Interviewer: The target is a cytoplasmic protein from Pirellulaceae, or possibly one domain of it: MIVPHMQLRPSTLRAIVLEFVTRDGTDHSIVETRVGQILAQLSAELVELDFDDASQSCNIVLKSHR

The starting binder is an antibody Fv, numbered sequentially along each chain: VH: QVQLVQSGAEVKKPGSSVKVSCKASGGTFSNLGISWVRQAPGQGLEWMGGIISVLGTINYAQKFQGRVTITADESTSTAYMELSSLRSEDTAVYYCARQDTEWYAFDFWGQGTLVTVSS VL: DIQMTQSPSSLSASVGDRVTITCRASQSSSFFLNWYQQKPGKAPKLLIYALDDLASGVPSRFSGSGSGTDFTLTISSLQPEDFATYYCQQWYKLKYTFGQGTKVEIK

Predicted complex (target, then binder):
Amino acid sequence: MIVPHMQLRPSTLRAIVLEFVTRDGTDHSIVETRVGQILAQLSAELVELDFDDASQSCNIVLKSHR
Amino acid sequence: QVQLVQSGAEVKKPGSSVKVSCKASGGTFSNLGISWVRQAPGQGLEWMGGIISVLGTINYAQKFQGRVTITADESTSTAYMELSSLRSEDTAVYYCARQDTEWYAFDFWGQGTLVTVSS
Amino acid sequence: DIQMTQSPSSLSASVGDRVTITCRASQSSSFFLNWYQQKPGKAPKLLIYALDDLASGVPSRFSGSGSGTDFTLTISSLQPEDFATYYCQQWYKLKYTFGQGTKVEIK
């Protein structure tokens, strides 16, 4: 399920992106860089948020062309 | 502490070009995201263009597309803005500003460079 | 390119007043809206980023709010050092747009 990131509060969006970046044990020294990169990709509409009901988690996925 | 130091004031004739430099110094940068903003006397701020280094893109405001060229030299931590085909209405203070790495707001600004275009 | 319209263009106020400045965007993403303060002869200074987060060293009398296309900067109790020009800014699709500015003057 696509989540419209433009409708989220900034703190909520950042929390989602941070959880995604740290989900697999990402090195803490690059966490802020990865968060910033994903936020720029979201702003550029290169990626989107996809909520997976089965895992109850959000993923950052390439934006599909429609 | 991050500092952005710009090149000195310039006086130019109509039809010529100007190239302003912006050197990042002090503190440590992990990437160089720089935007250029101008302000004509008594007027507001106007974004001209900038580099989003983490994406490797350079973007320009529509108004300046075709007249402005923004480049960077990562080995010297210096960004450049060149404005061509100068006119008197291009008389302004030109600022460089660093983009915050999380939300891309302009958290540090250069001191400004006055460019005067007159015959 | 997105357009940003501030109102008012200028206002006069006294120390202690509550000041409200509004900004309207032609399209919006609220989490990339910023506010800057500029005093004469100086470079702008970041005041608020990401809609409502205070930049380092900015007093708590400053606050940001809004959603959609309508955004507000509020100064809860104006101080002598707050007489300046204020600009909103949006970052949308990798491009920036400033509002035309609001000058806050002493009454």

How does it sit?

Designer: All structures and outcomes here come from comparing computed predictions, and none is measured. The binder covers a mostly helical surface. Heavy-chain L55 and Y104 and light-chain W91 gather around target A40, while heavy-chain W103 and light-chain F31, A50 and L51 surround target P10. Salt bridges join heavy-chain E102 to target R14 and light-chain D52 to target R9. This design is the incumbent until a round improves on it.

Interviewer: Will heavy-chain Y104L with light-chain L94I let the binder engage the target more strongly?

Designer: No, less strongly, by prediction. Y104 lies against target G36 and A40 and hydrogen-bonds to the G36 backbone, while L94 touches target A44. The variant has no reliable pose, and either the lost ring or the altered branching could be responsible.

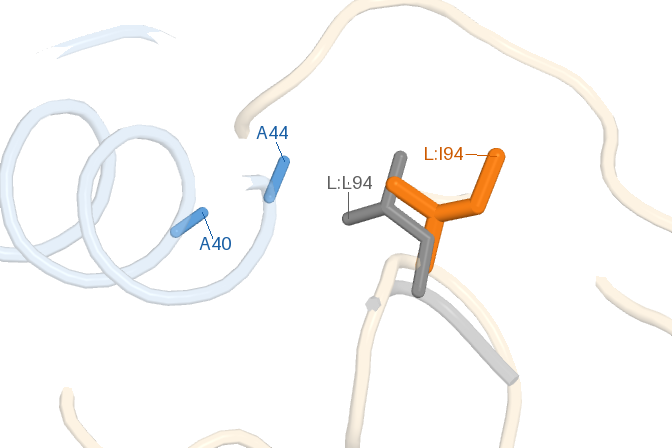
Light-chain L94I near target A40 and A44, with the old side chain gray, the new one orange and target residues blue. Each close-up shows one of several predicted models, with close polar atoms joined by dashes; only those that persist from model to model count as bonds in the text.

Interviewer: Does heavy-chain Y104F with light-chain W91F weaken the interaction?

Designer: No, the predicted interaction is essentially unaffected, so the incumbent stays. F104 still covers target G36 and A40 without the hydrogen bond. F91 only grazes target S43, where tryptophan rested on both S43 and A40. New contacts, including light-chain L94 against target A40, may compensate.

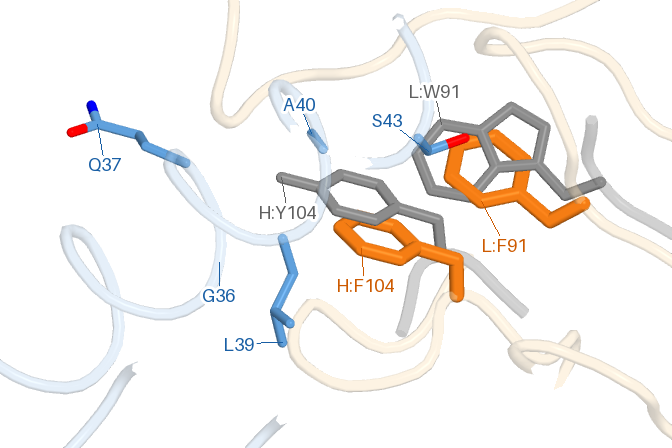
Heavy-chain Y104F and light-chain W91F with target G36, A40 and S43.

Interviewer: How does the light-chain K93A substitution alter the interaction?

Designer: The modelled interaction is diminished. K93 lies against target E45 and makes a backbone hydrogen bond with target S43. The variant cannot be placed confidently, but alanine retains the backbone, so losing the long, positive side chain beside E45 is the likelier cause.

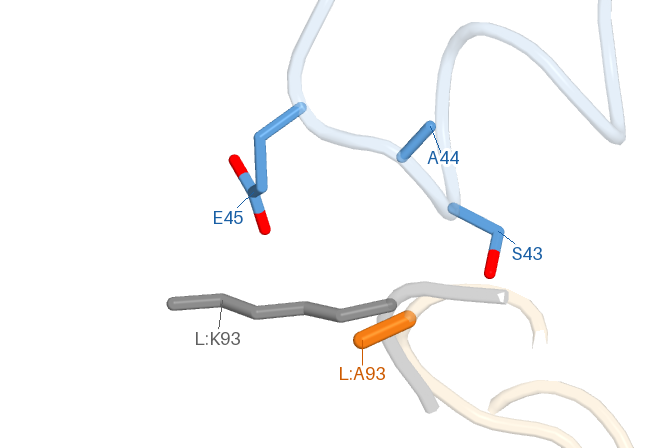
Light-chain K93A beside target S43, A44 and E45.

Interviewer: Heavy-chain E102I with light-chain D52E: better, worse or tie?

Designer: Better in the prediction, and both substitutions enter the incumbent. Heavy-chain 102 gives up its salt bridge with target R14 and, as isoleucine, packs against target E32. Light-chain E52 keeps the bridge to target R9 with a longer side chain. Removing a negative charge near E32 may help, but neither change can be credited separately.

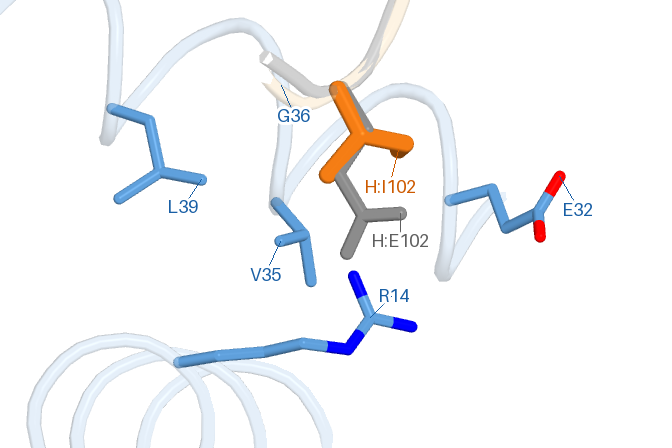
Heavy-chain E102I among target R14, E32 and V35.

Interviewer: Will heavy-chain L55D give the binder a stronger hold?

Designer: No, a far weaker one is predicted. Leucine rests on target A40, and with aspartate no dependable pose emerges. A carboxylate is probably costly to bury against alanine's methyl group, which offers it no polar partner.

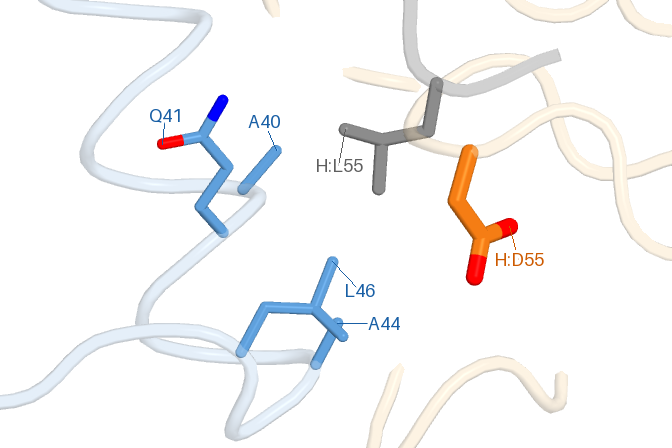
Heavy-chain L55D near target A40, Q41 and A44.

Interviewer: Does heavy-chain I102K with light-chain W91L loosen the interaction?

Designer: Yes, it is predicted to weaken greatly. In the incumbent, I102 meets target E32 and W91 covers target A40 and S43. The variant's placement is uncertain. Lysine might be repelled by target R14, or leucine might replace a broad ring poorly, and this round cannot separate the two.

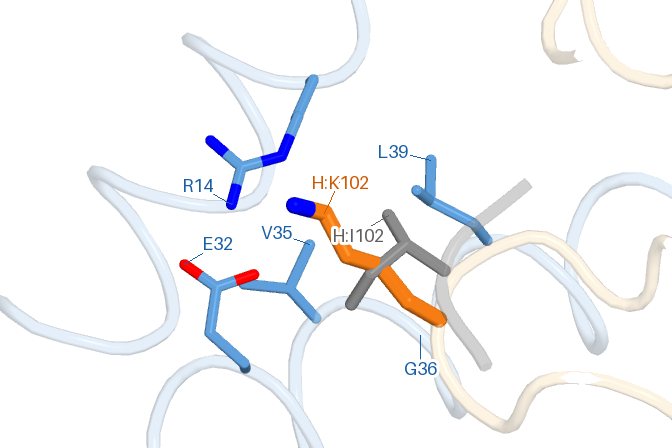
Heavy-chain I102K with target R14, E32 and V35.

Interviewer: What does heavy-chain L55R with light-chain L51F do to the interaction?

Designer: The computed interaction is sharply diminished, with no trustworthy pose. Both leucines have small nonpolar partners: target A40 for L55 and target P10 for L51. Charge at the first site or extra bulk at either could spoil that fit.

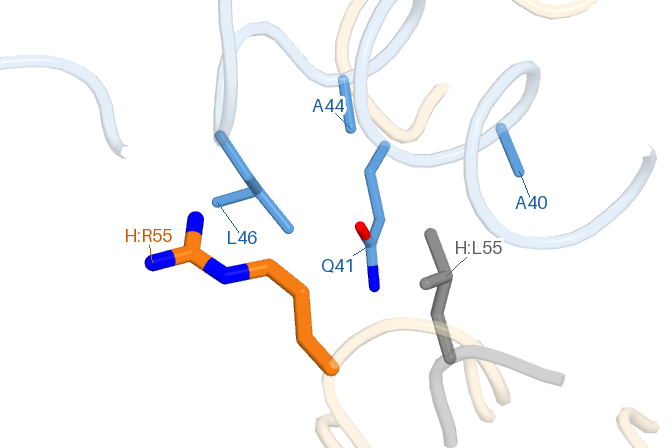
Heavy-chain L55R beside target A40, Q41 and A44.

Interviewer: How would you tag light-chain S29M with light-chain W91H: better, worse or tie?

Designer: Worse, by a wide predicted margin. S29 only brushes target M6 in the incumbent, whereas W91 sits against target A40 and S43. That makes the smaller, more polar histidine a suspect, but the variant has no clear pose and methionine may contribute.

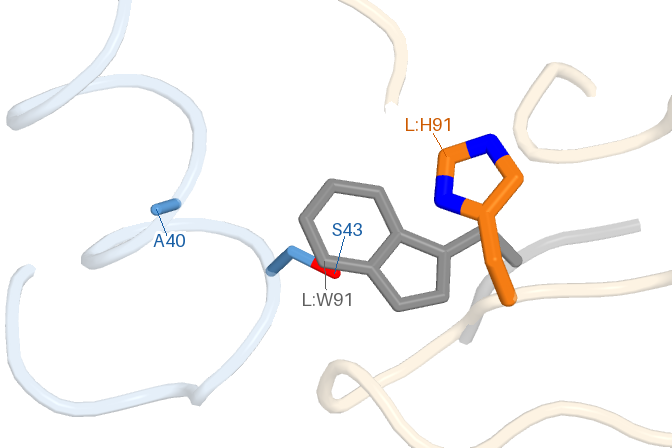
Light-chain W91H with target A40 and S43.

Interviewer: Will light-chain Y92F make the binder engage more strongly?

Designer: No, about as strongly in the prediction, so tyrosine stays. Either ring packs against target M6. The hydrogen bond to target E45 goes with the hydroxyl, but light-chain K93 gains a salt bridge to E45, which may offset it.

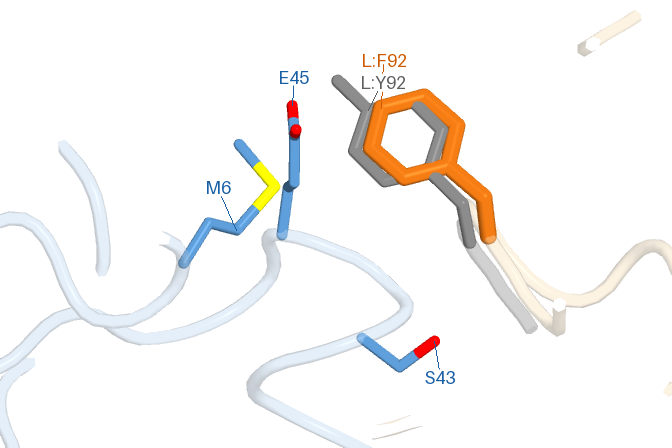
Light-chain Y92F near target M6, S43 and E45.

Interviewer: Does light-chain W91R weaken the interaction?

Designer: Yes, the predicted loss is large, and no convincing pose remains. This time position 91 changes alone. Its patch on the target, A40 and S43, has no charge to balance arginine. A preference for a hydrophobic ring would also fit the earlier pairs containing phenylalanine, leucine and histidine.

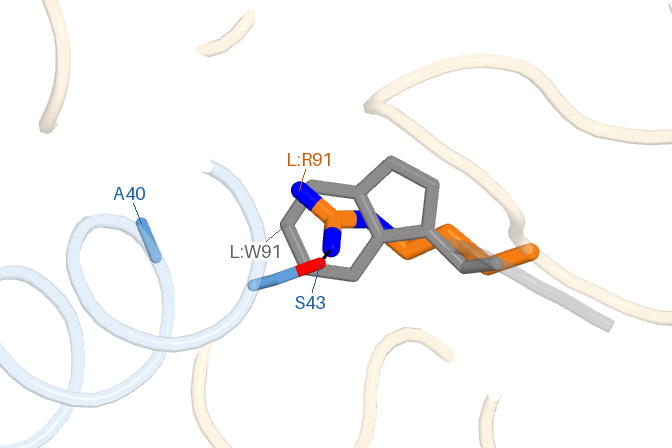
Light-chain W91R beside target A40 and S43.

Interviewer: How does heavy-chain L55H change the interaction?

Designer: It is greatly diminished in the model, and the binder cannot be placed reliably. Histidine is usually neutral, so charge alone seems insufficient to explain this position. Leucine's shape and nonpolar surface probably both suit target A40.

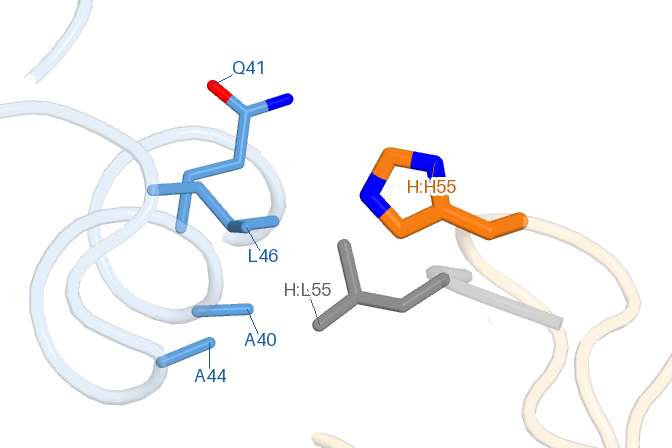
Heavy-chain L55H among target A40, Q41 and A44.

Interviewer: Is light-chain E52Q with light-chain L94E better, worse or a tie?

Designer: Far worse, as computed, with no settled pose. Glutamine removes the charge that pairs with target R9, and glutamate puts a charge where leucine meets target A44. Either could account for the loss.

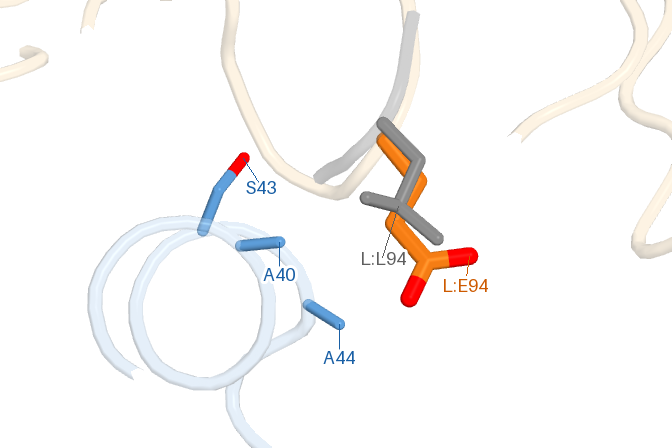
Light-chain L94E laid onto the earlier design's pose, near target A40, S43 and A44.

Interviewer: Will heavy-chain V54A strengthen engagement?

Designer: No, it is expected to stay about the same, and valine remains. Both side chains touch target Q37, suggesting that valine's extra carbons add little here.

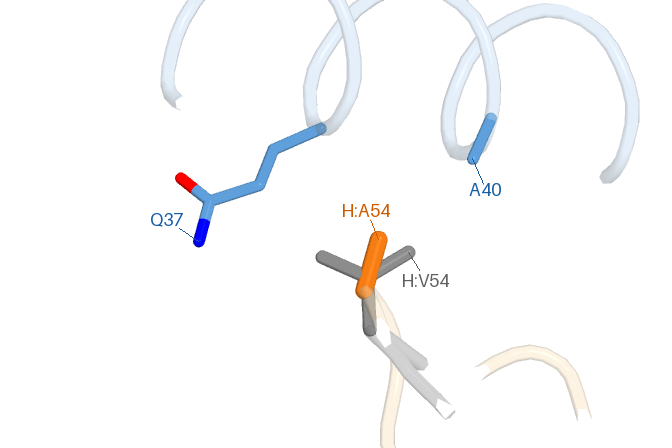
Heavy-chain V54A with target Q37 and A40.

Interviewer: Does light-chain F31N weaken the interaction?

Designer: No, the predicted interaction tightens, and N31 joins the incumbent. Phenylalanine lies across target H5, M6, P10 and L13. Asparagine keeps the P10 contact and hydrogen-bonds to the backbone of target Q7 and L8. There a helix gives way to a loop, plausibly leaving backbone groups free for a small amide. Packing also shifts elsewhere: light-chain F32 reaches target P10, while heavy-chain Y104 stops packing against target G36 and A40.

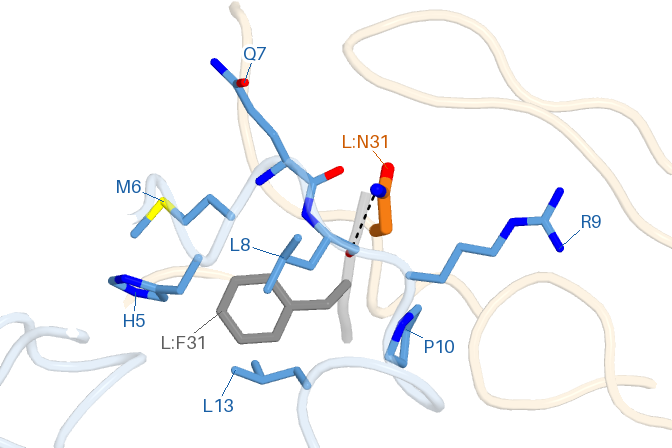
Light-chain F31N among target M6, Q7, L8 and P10.

Interviewer: What is the effect of light-chain N31S with light-chain L94H?

Designer: The modelled interaction is much diminished, and the pose is unresolved. Serine may be too short to reproduce asparagine's bonds to target Q7 and L8. Histidine may also fit poorly where leucine rests on target A40 and A44.

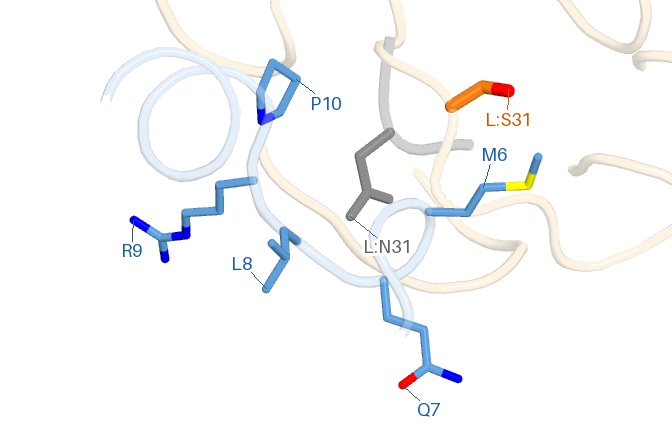
Light-chain N31S laid onto the earlier design's pose, beside target Q7, L8 and P10.

Interviewer: Better, worse or tie for heavy-chain L55F with light-chain Y92L?

Designer: Worse, by prediction. F55 extends beyond target A40 to Q41, A44 and L46, and L92 keeps tyrosine's contact with target M6. Heavy-chain residues 102 to 104 gain some contacts and lose others. These contacts do not explain the decline, but touching more of the target is evidently no guarantee of improvement.

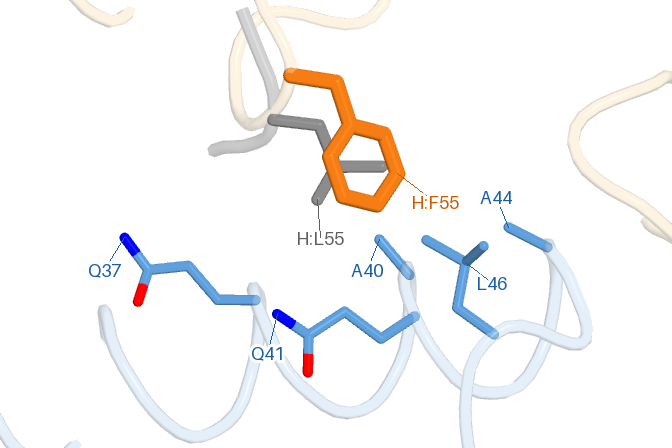
Heavy-chain L55F with target A40, Q41, A44 and L46.

Interviewer: Will light-chain K93R let the binder hold the target more strongly?

Designer: No, about as strongly in the model, so lysine stays. Arginine preserves the salt bridge with target E45 and backbone hydrogen bonding to target S43. Together with the alanine result, this suggests that either long, positive side chain will serve.

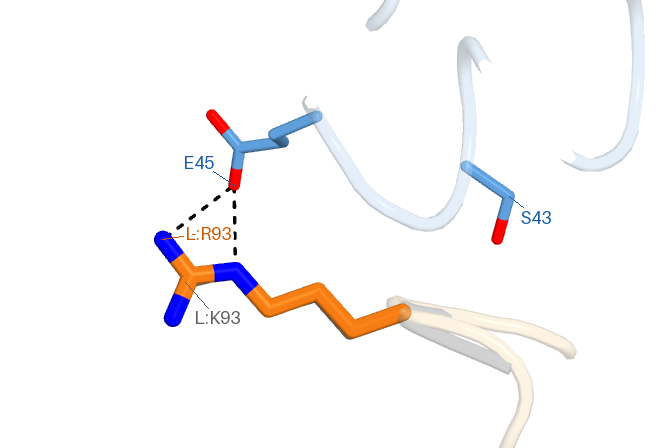
Light-chain K93R beside target S43 and E45.

Interviewer: Does heavy-chain T101S loosen the interaction?

Designer: No, it is predicted to tighten, and serine is carried forward. Both residues only skim target G36, so direct contact offers no explanation. Nearby, heavy-chain Y104 regains its packing against target G36 and A40, although heavy-chain I102 loses target V35 and heavy-chain W103 loses target S11. Removing a methyl group may let the loop settle differently.

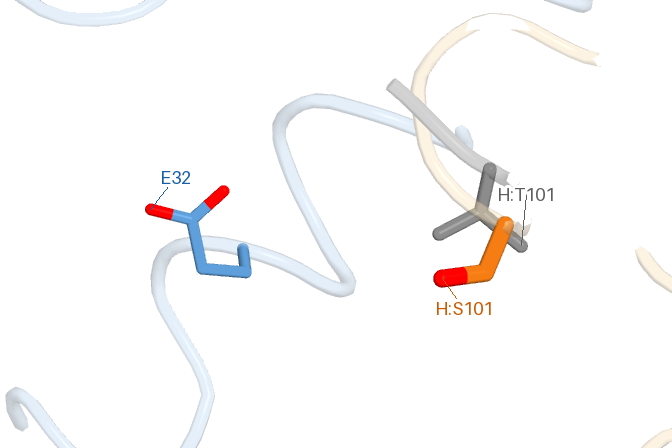
Heavy-chain T101S with target E32.

Interviewer: Which design comes out best overall?

Designer: The one carrying heavy-chain T101S and E102I with light-chain F31N and D52E. It is predicted to be far better than the start, with moderate confidence in its interface. Its sequence is: VH: QVQLVQSGAEVKKPGSSVKVSCKASGGTFSNLGISWVRQAPGQGLEWMGGIISVLGTINYAQKFQGRVTITADESTSTAYMELSSLRSEDTAVYYCARQDSIWYAFDFWGQGTLVTVSS VL: DIQMTQSPSSLSASVGDRVTITCRASQSSSNFLNWYQQKPGKAPKLLIYALEDLASGVPSRFSGSGSGTDFTLTISSLQPEDFATYYCQQWYKLKYTFGQGTKVEIK

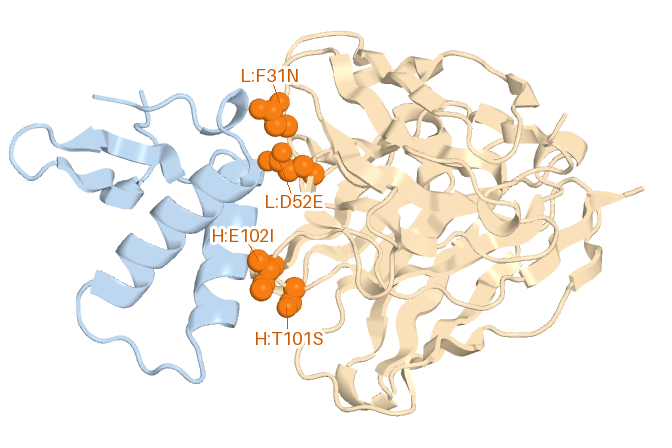
The final complex, with the target pale blue, the binder pale orange and side chains that differ from the start as orange spheres.

Interviewer: What does this target want from a binder?

Designer: Along the target helix from G36 to A44, the predictions favor well-fitted hydrophobic side chains. The clearest cases are leucine at heavy-chain 55 and tryptophan at light-chain 91. Light-chain L94 and heavy-chain Y104 also line this helix, though they change only in pairs. Phenylalanines at light-chain 91 and heavy-chain 104 are tolerated together.

Around target P10, they favor asparagine at light-chain 31, bonding to the nearby backbone. Heavy-chain W103 and light-chain F32, A50 and L51 supply the packing there, though none is tested alone, and an aromatic residue at light-chain 92 covers target M6. The favored charges are an acid at light-chain 52 for target R9 and lysine or arginine at light-chain 93 for target E45. Serine is preferred to threonine at heavy-chain 101, and isoleucine at heavy-chain 102 does well together with light-chain E52.

The predictions argue against charged residues or histidine at heavy-chain 55 and light-chain 91 and, less certainly, light-chain 94, and against trimming light-chain 93 to alanine.